# Minibinder mutations against a ketopantoate reductase N-terminal domain-containing protein

The target was a bacterial ketopantoate reductase N-terminal domain-containing protein.

Target sequence: MNIDYLIIGQGLVGTWLGYFLKQRNISFLKVSRSPSSPNVISYENIDKSLLDSHTLIINTTPLGMYPNTESAPSIPYQHLTPSHYLFDLVYNPDKTIFLQNGEAMGAIIENGKDMLRIQADASWEIWNS

Starting binder sequence: MTEKEILKESKRIMKEEGSLREVLEFAAMLRNFIAETAEEYGEEAAEKLEKELEKRFKKEFGQ

A model of the two together, with the target as the first chain:
Amino acid sequence: MNIDYLIIGQGLVGTWLGYFLKQRNISFLKVSRSPSSPNVISYENIDKSLLDSHTLIINTTPLGMYPNTESAPSIPYQHLTPSHYLFDLVYNPDKTIFLQNGEAMGAIIENGKDMLRIQADASWEIWNS
Amino acid sequence: MTEKEILKESKRIMKEEGSLREVLEFAAMLRNFIAETAEEYGEEAAEKLEKELEKRFKKEFGQ
């Protein structure tokens, strides 16, 4: 089963992650305020159908990172479900607004700090299955 | 961590097809490195570093 990725951000980190996913032939879509290619969309074009088909969502932006902790990517969080898995590369604070909003809808959440403690091998198997 | 070390580790991960967890850990470190540069040296310095790294990544892994 292929899991499509939604990568939020087009900066250095999102670009690097895109090269990795492309090398692995993993299908993904990028989100940017200024889309510049066919596989990049604007935030306003994210709807329920897109979120239903892109259940692994990775925030690569600095939104929500200390000290500007009240910001978050502008996605339609009300469409998230327990089938969604949210990764935020921010690890300060431990639970960003992005993650809080996803958790409120039942999504599985993880931050960069949690990834540094390798106990969630089950998460890895989900991504590789 | 230095820019040179970042490029070396990035190449290693791509060449060895590192685990997804390893990739995401590196991505998190990279984002924080840019953020720390902005905090210490200002937004202009961080933007320059980010553009330079992005250019090198495109050269190394693009096309």

All structures and binding effects described here were predicted by computation, not measured.

## 1. L to G at position 53

Binding was modelled for L to G at position 53, and the result was parity with the parent, here the starting design. In the binder's third helix, L53 had rested against target L12, which glycine scarcely reached. Binder A27 picked up target L89, while binder F61 lost target W16. The leucine side chain appeared dispensable, but the mutation was not kept.

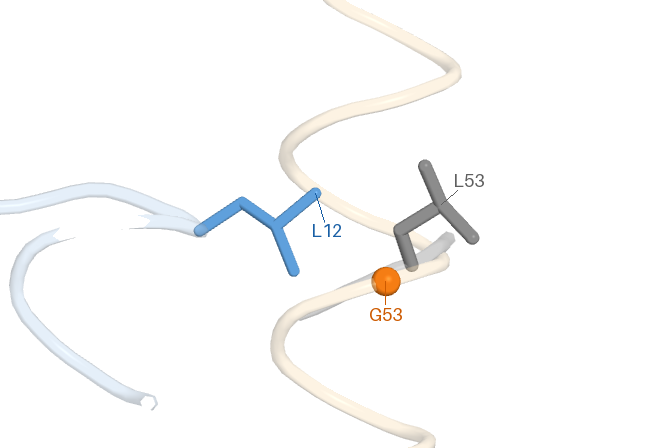
L to G at position 53 beside target L12, with the old side chain gray, the new residue orange and the target blue. The close-ups each come from a single predicted structure, whose polar contacts are dashed; the text counts only contacts that most of the models share.

## 2. N to D at position 32

The candidate with N to D at position 32 was predicted to engage the target about as strongly as the parent did. This second-helix residue still lay against target Y91 and now also hydrogen-bonded to it. The cost of stripping water from a charged group may have offset that bond. The parent was retained.

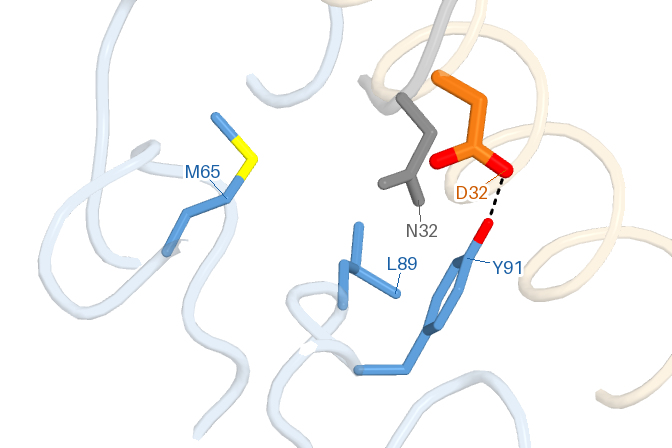
N to D at position 32, with target M65, L89 and Y91.

## 3. A to M at position 35

For A to M at position 35, the computed binding verdict was steady. Alanine in the second helix already touched target M65, and the longer methionine found no further partner. The extra bulk seemed to offer little, and alanine stayed.

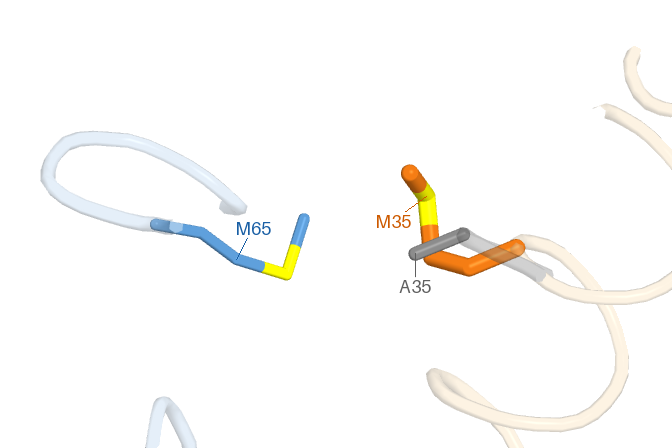
A to M at position 35, with target M65.

## 4. E to K at position 54

Relative to the parent, E to K at position 54 made the predicted interaction neither stronger nor weaker. The third-helix glutamate had touched target L12 and hydrogen-bonded to target T15. Lysine kept L12, reached target G11 and bonded instead to the backbone of target Q10. The sign of the charge apparently mattered little, and the mutation was dropped.

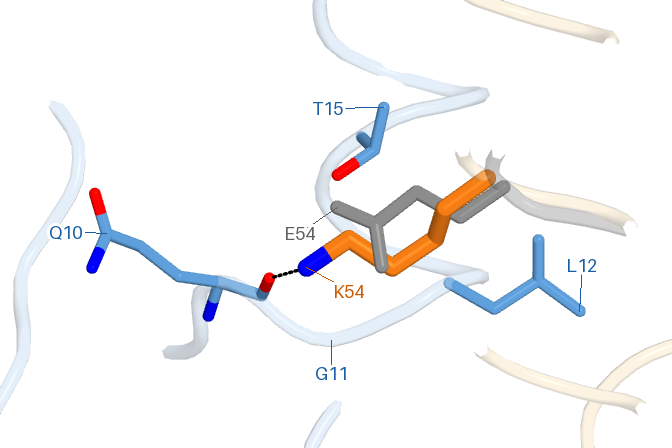
E to K at position 54, with target Q10, G11, L12 and T15.

## 5. L to E at position 20 and F to L at position 26

Modelling L to E at position 20 with F to L at position 26 gave a loss in binding relative to the parent. In the second helix, E20 replaced nonpolar contacts with target Y5 and W127 by a hydrogen bond to Y5. Binder L26 touched target W16 and W127, but binder I13 and M14 both lost W16.

Either a charge among aromatic rings or disturbed packing around W16 could have been responsible. Neither mutation was kept.

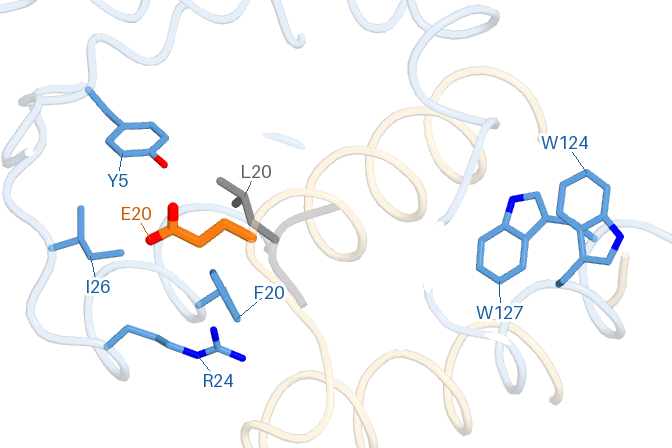
L to E at position 20, with target residues including Y5, F20 and W127.

## 6. E to K at position 25, E to L at position 54 and G to A at position 62

With E to K at position 25, E to L at position 54 and G to A at position 62, the binder was predicted to engage the target more strongly than the parent did. In the second helix, position 25 shifted from target M115 to L116. Binder L54 gave up the hydrogen bond to target T15 and lay against both T15 and L12. In the terminal loop, binder A62 settled onto target Y19, which glycine had only grazed.

Better nonpolar coverage was a plausible cause, though no single mutation could be credited. All three were carried forward in the new parent.

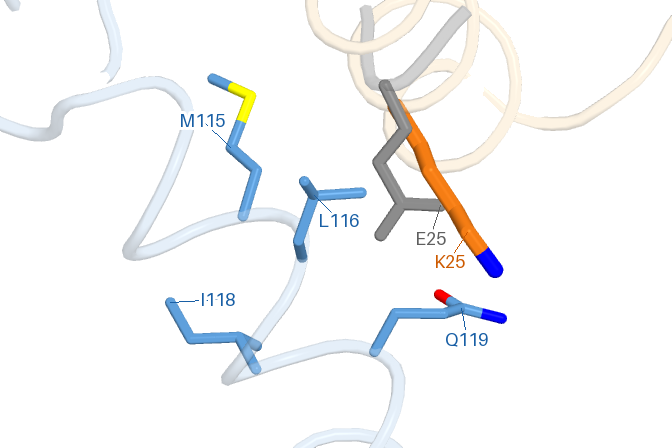
E to K at position 25, with target M115, L116, I118 and Q119.

## 7. F to M at position 26

For F to M at position 26, the verdict was that predicted binding worsened. Methionine still met target W16, but binder M14 and F61 lost it, and new contacts from binder L20 and L24 to target W127 did not compensate. The rigid phenyl ring probably organized the packing around W16 better than a flexible chain could. F26 stayed.

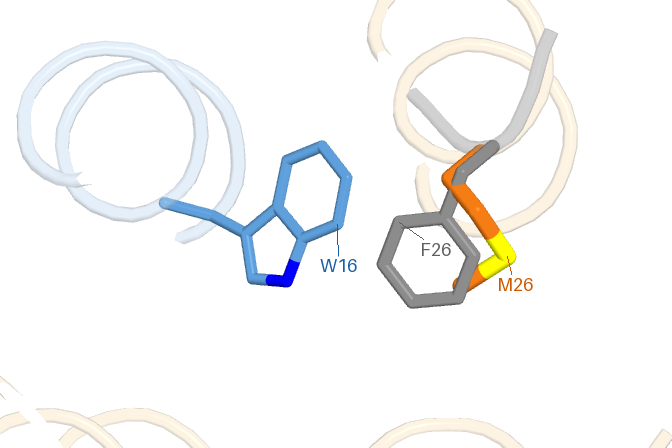
F to M at position 26, with target W16.

## 8. A to L at position 62

Compared with the parent, A to L at position 62 left the modelled interaction about the same. Both loop residues leaned on target Y19, so a methyl group seemed sufficient, and alanine was retained. Binder F61 again lost target W16, this time without evident cost, suggesting that this contact was minor.

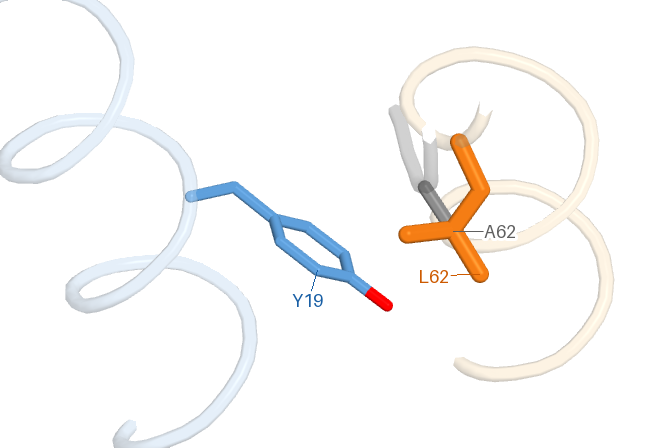
A to L at position 62, with target Y19.

## 9. R to Y at position 21 and R to W at position 31

Binding was computed for R to Y at position 21 with R to W at position 31, and it came out level with the parent. In the second helix, position 21 traded a salt bridge to target E110 and contact with W124 for contact with L116. Binder R31 had touched target P62 and L89. Tryptophan added target V13, T61, M65, V90 and Y91, plus a hydrogen bond to the L89 backbone, while binder A35 lost M65.

The wider footprint brought no net benefit, possibly because the mutations offset each other. Neither was adopted.

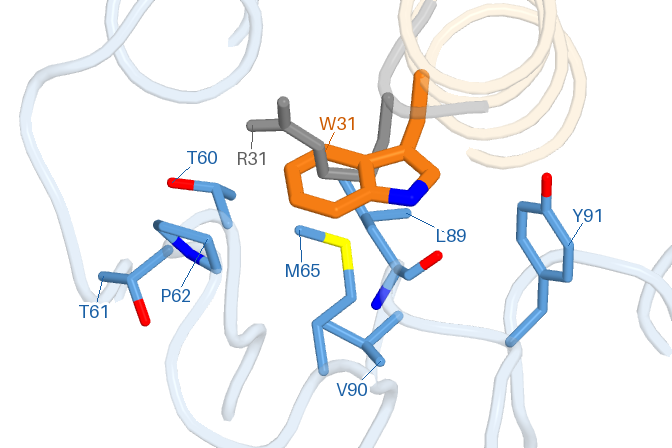
R to W at position 31, with target residues including P62, M65, L89 and Y91.

## 10. F to L at position 26, A to V at position 28 and L to K at position 53

The candidate combining F to L at position 26, A to V at position 28 and L to K at position 53 was predicted to bind far less strongly than the parent. Binder L26 kept target W16, but binder I13, M14 and F61 all lost it. In the second helix, V28 added target Y91 and L116 to alanine's contacts with L89 and G112. Binder K53 hardly reached target L12.

As in the earlier candidates lacking F26, packing around W16 was disturbed, although valine's poor helix propensity or the new charge could have deepened the loss. The parent stood.

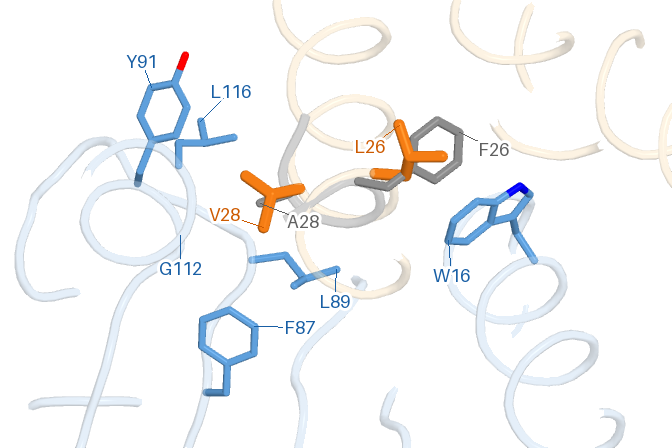
A to V at position 28 and F to L at position 26, with target residues including W16, L89 and Y91.

## 11. L to V at position 24

The computed verdict on L to V at position 24 was weaker binding. From the second helix, leucine had reached target I58, F87 and M115, whereas valine touched only M115. The shorter side chain probably left this hydrophobic patch underfilled, and L24 was retained.

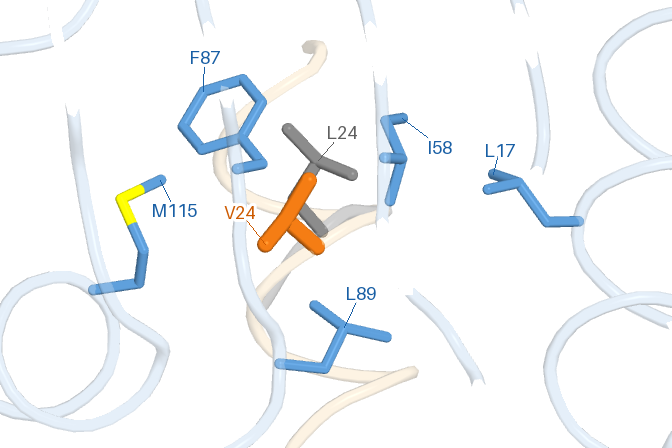
L to V at position 24, with target residues including I58, F87 and M115.

## 12. L to I at position 20 and N to F at position 32

Relative to the parent, L to I at position 20 with N to F at position 32 made no clear difference to predicted binding. Binder I20 preserved the contact with target Y5, as might be expected of a similar nonpolar residue. Binder F32 kept target Y91 and added L116, but binder K25 lost L116 and binder L30 lost target L12. These exchanges may have balanced out, and neither mutation was kept.

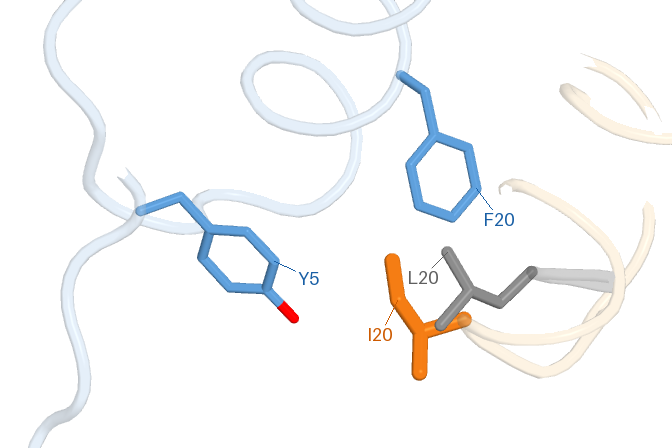
L to I at position 20, with target Y5 and F20.

## 13. V to A at position 23, L to V at position 24 and L to R at position 53

Binding was modelled for V to A at position 23, L to V at position 24 and L to R at position 53, and the result matched the parent. In the second helix, A23 kept valine's contacts with target W16 and F20. Binder V24 lost target I58 but held F87 and M115, and binder R53 still lay against target L12.

Since V24 alone had been unfavorable, one or both of the other mutations may have compensated. The parent was unchanged.

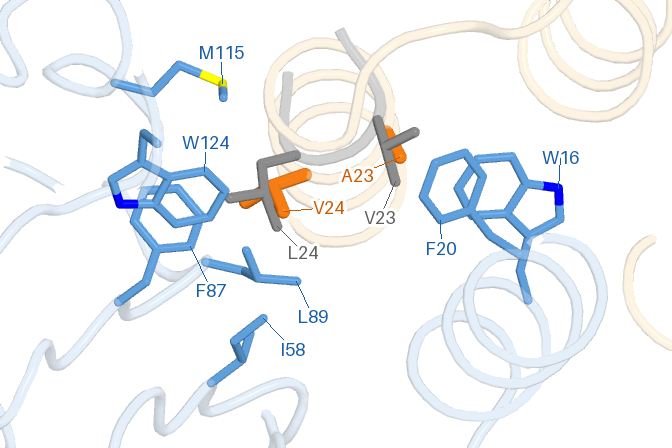
L to V at position 24 and V to A at position 23, with target residues including W16, F20, I58 and F87.

## 14. I to V at position 13 and A to Q at position 28

The candidate with I to V at position 13 and A to Q at position 28 was predicted to hold the target more tightly than the parent did. In the first helix, V13 kept target W16 but no longer touched F20. Binder A28 had rested on target L89 and G112. Glutamine hydrogen-bonded to the L89 backbone and contacted target Y91, G112 and M115.

An amide on a flexible arm suits an accessible backbone group, but this comparison could not apportion the gain. Both mutations entered the new parent.

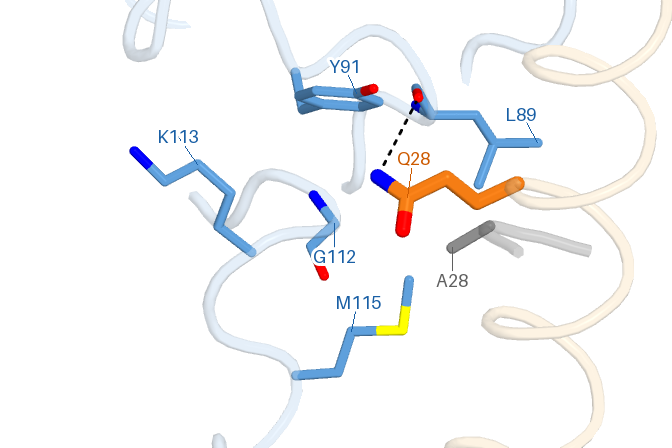
A to Q at position 28, with target residues including L89, Y91, G112 and M115.

## 15. L to M at position 54

For L to M at position 54, predicted binding held steady. Methionine kept leucine's contacts with target L12 and T15 and added G11, while binder L20 lost target Y5. Either nonpolar side chain seemed to cover this spot adequately, and leucine stayed.

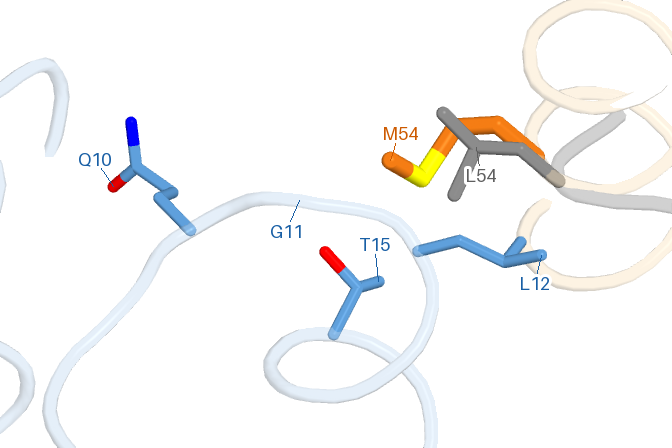
L to M at position 54, with target Q10, G11, L12 and T15.

## 16. V to I at position 13

Relative to the parent, V to I at position 13 made the modelled interaction weaker. Isoleucine kept target W16 and regained F20, and binder N32 gained a hydrogen bond to target Y91, while binder L20 lost target Y5. These contacts did not readily explain the result. The reversal did show that valine was preferred with binder Q28 present, and V13 was retained.

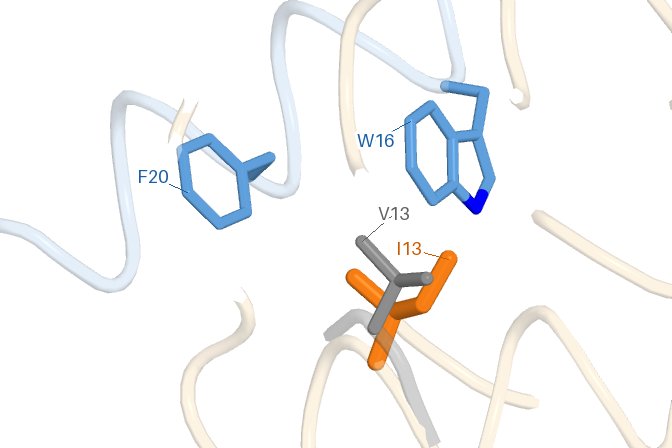
V to I at position 13, with target W16 and F20.

## 17. V to A at position 23

Binding was computed for V to A at position 23 alone, and the result was a gain over the parent. Alanine touched target W16 and F20 just as valine had. Elsewhere, binder S10 gained a hydrogen bond to W16, and binder V13 reached F20. The backbone of V13 also bonded to target R24, while that of binder E17 let go.

The smaller residue may have let the first helix settle closer, which would also fit the compensation in candidate 13. The mutation was kept.

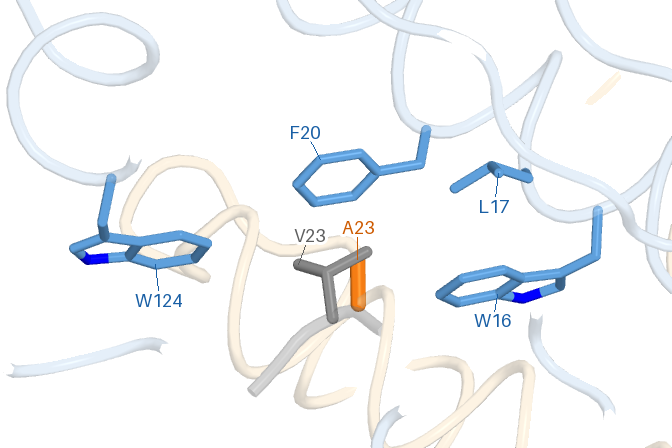
V to A at position 23, with target W16, L17, F20 and W124.

## The resulting design

Candidate 17 was the best overall, with predicted binding far better than the starting design's. It carried I to V at position 13, V to A at position 23, E to K at position 25, A to Q at position 28, E to L at position 54 and G to A at position 62.

Final binder sequence: MTEKEILKESKRVMKEEGSLREALKFAQMLRNFIAETAEEYGEEAAEKLEKELLKRFKKEFAQ

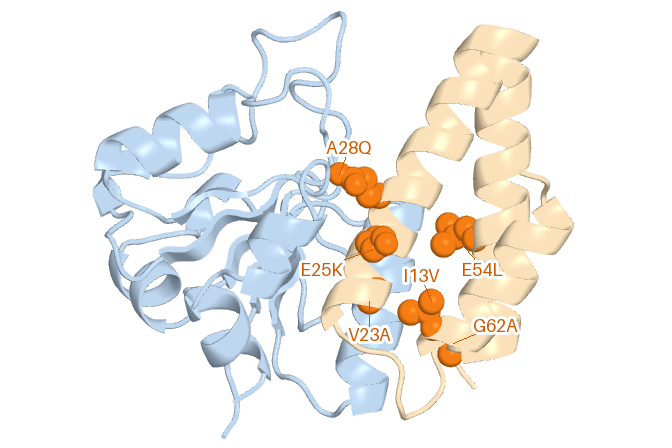
The final complex, with the target pale blue, the binder pale orange and side chains that differ from the start as orange spheres.

## What the predictions favored

The predictions favored a largely nonpolar interface with carefully sized side chains. Around target W16 and F20, they preferred aromatic F26 and small V13 and A23 on the binder, with M14 staying against W16. Target I58 and F87 called for leucine's reach at binder position 24, and target L12 was covered by binder L30, I34, L53, L54 and F57.

Binder Q28, bonded to the target L89 backbone, belonged to a favorable combination, as did binder K25, L54 and A62, although none was shown to help alone. Binder positions 32, 35 and 53 tolerated quite different side chains, and added bulk at 35 or 62 brought no predicted benefit.

The changes to avoid were replacing binder F26 with a nonaromatic residue, shortening L24 on its own and restoring the larger residues at positions 13 and 23. A charge at position 20 was also suspect, though it was never tested separately.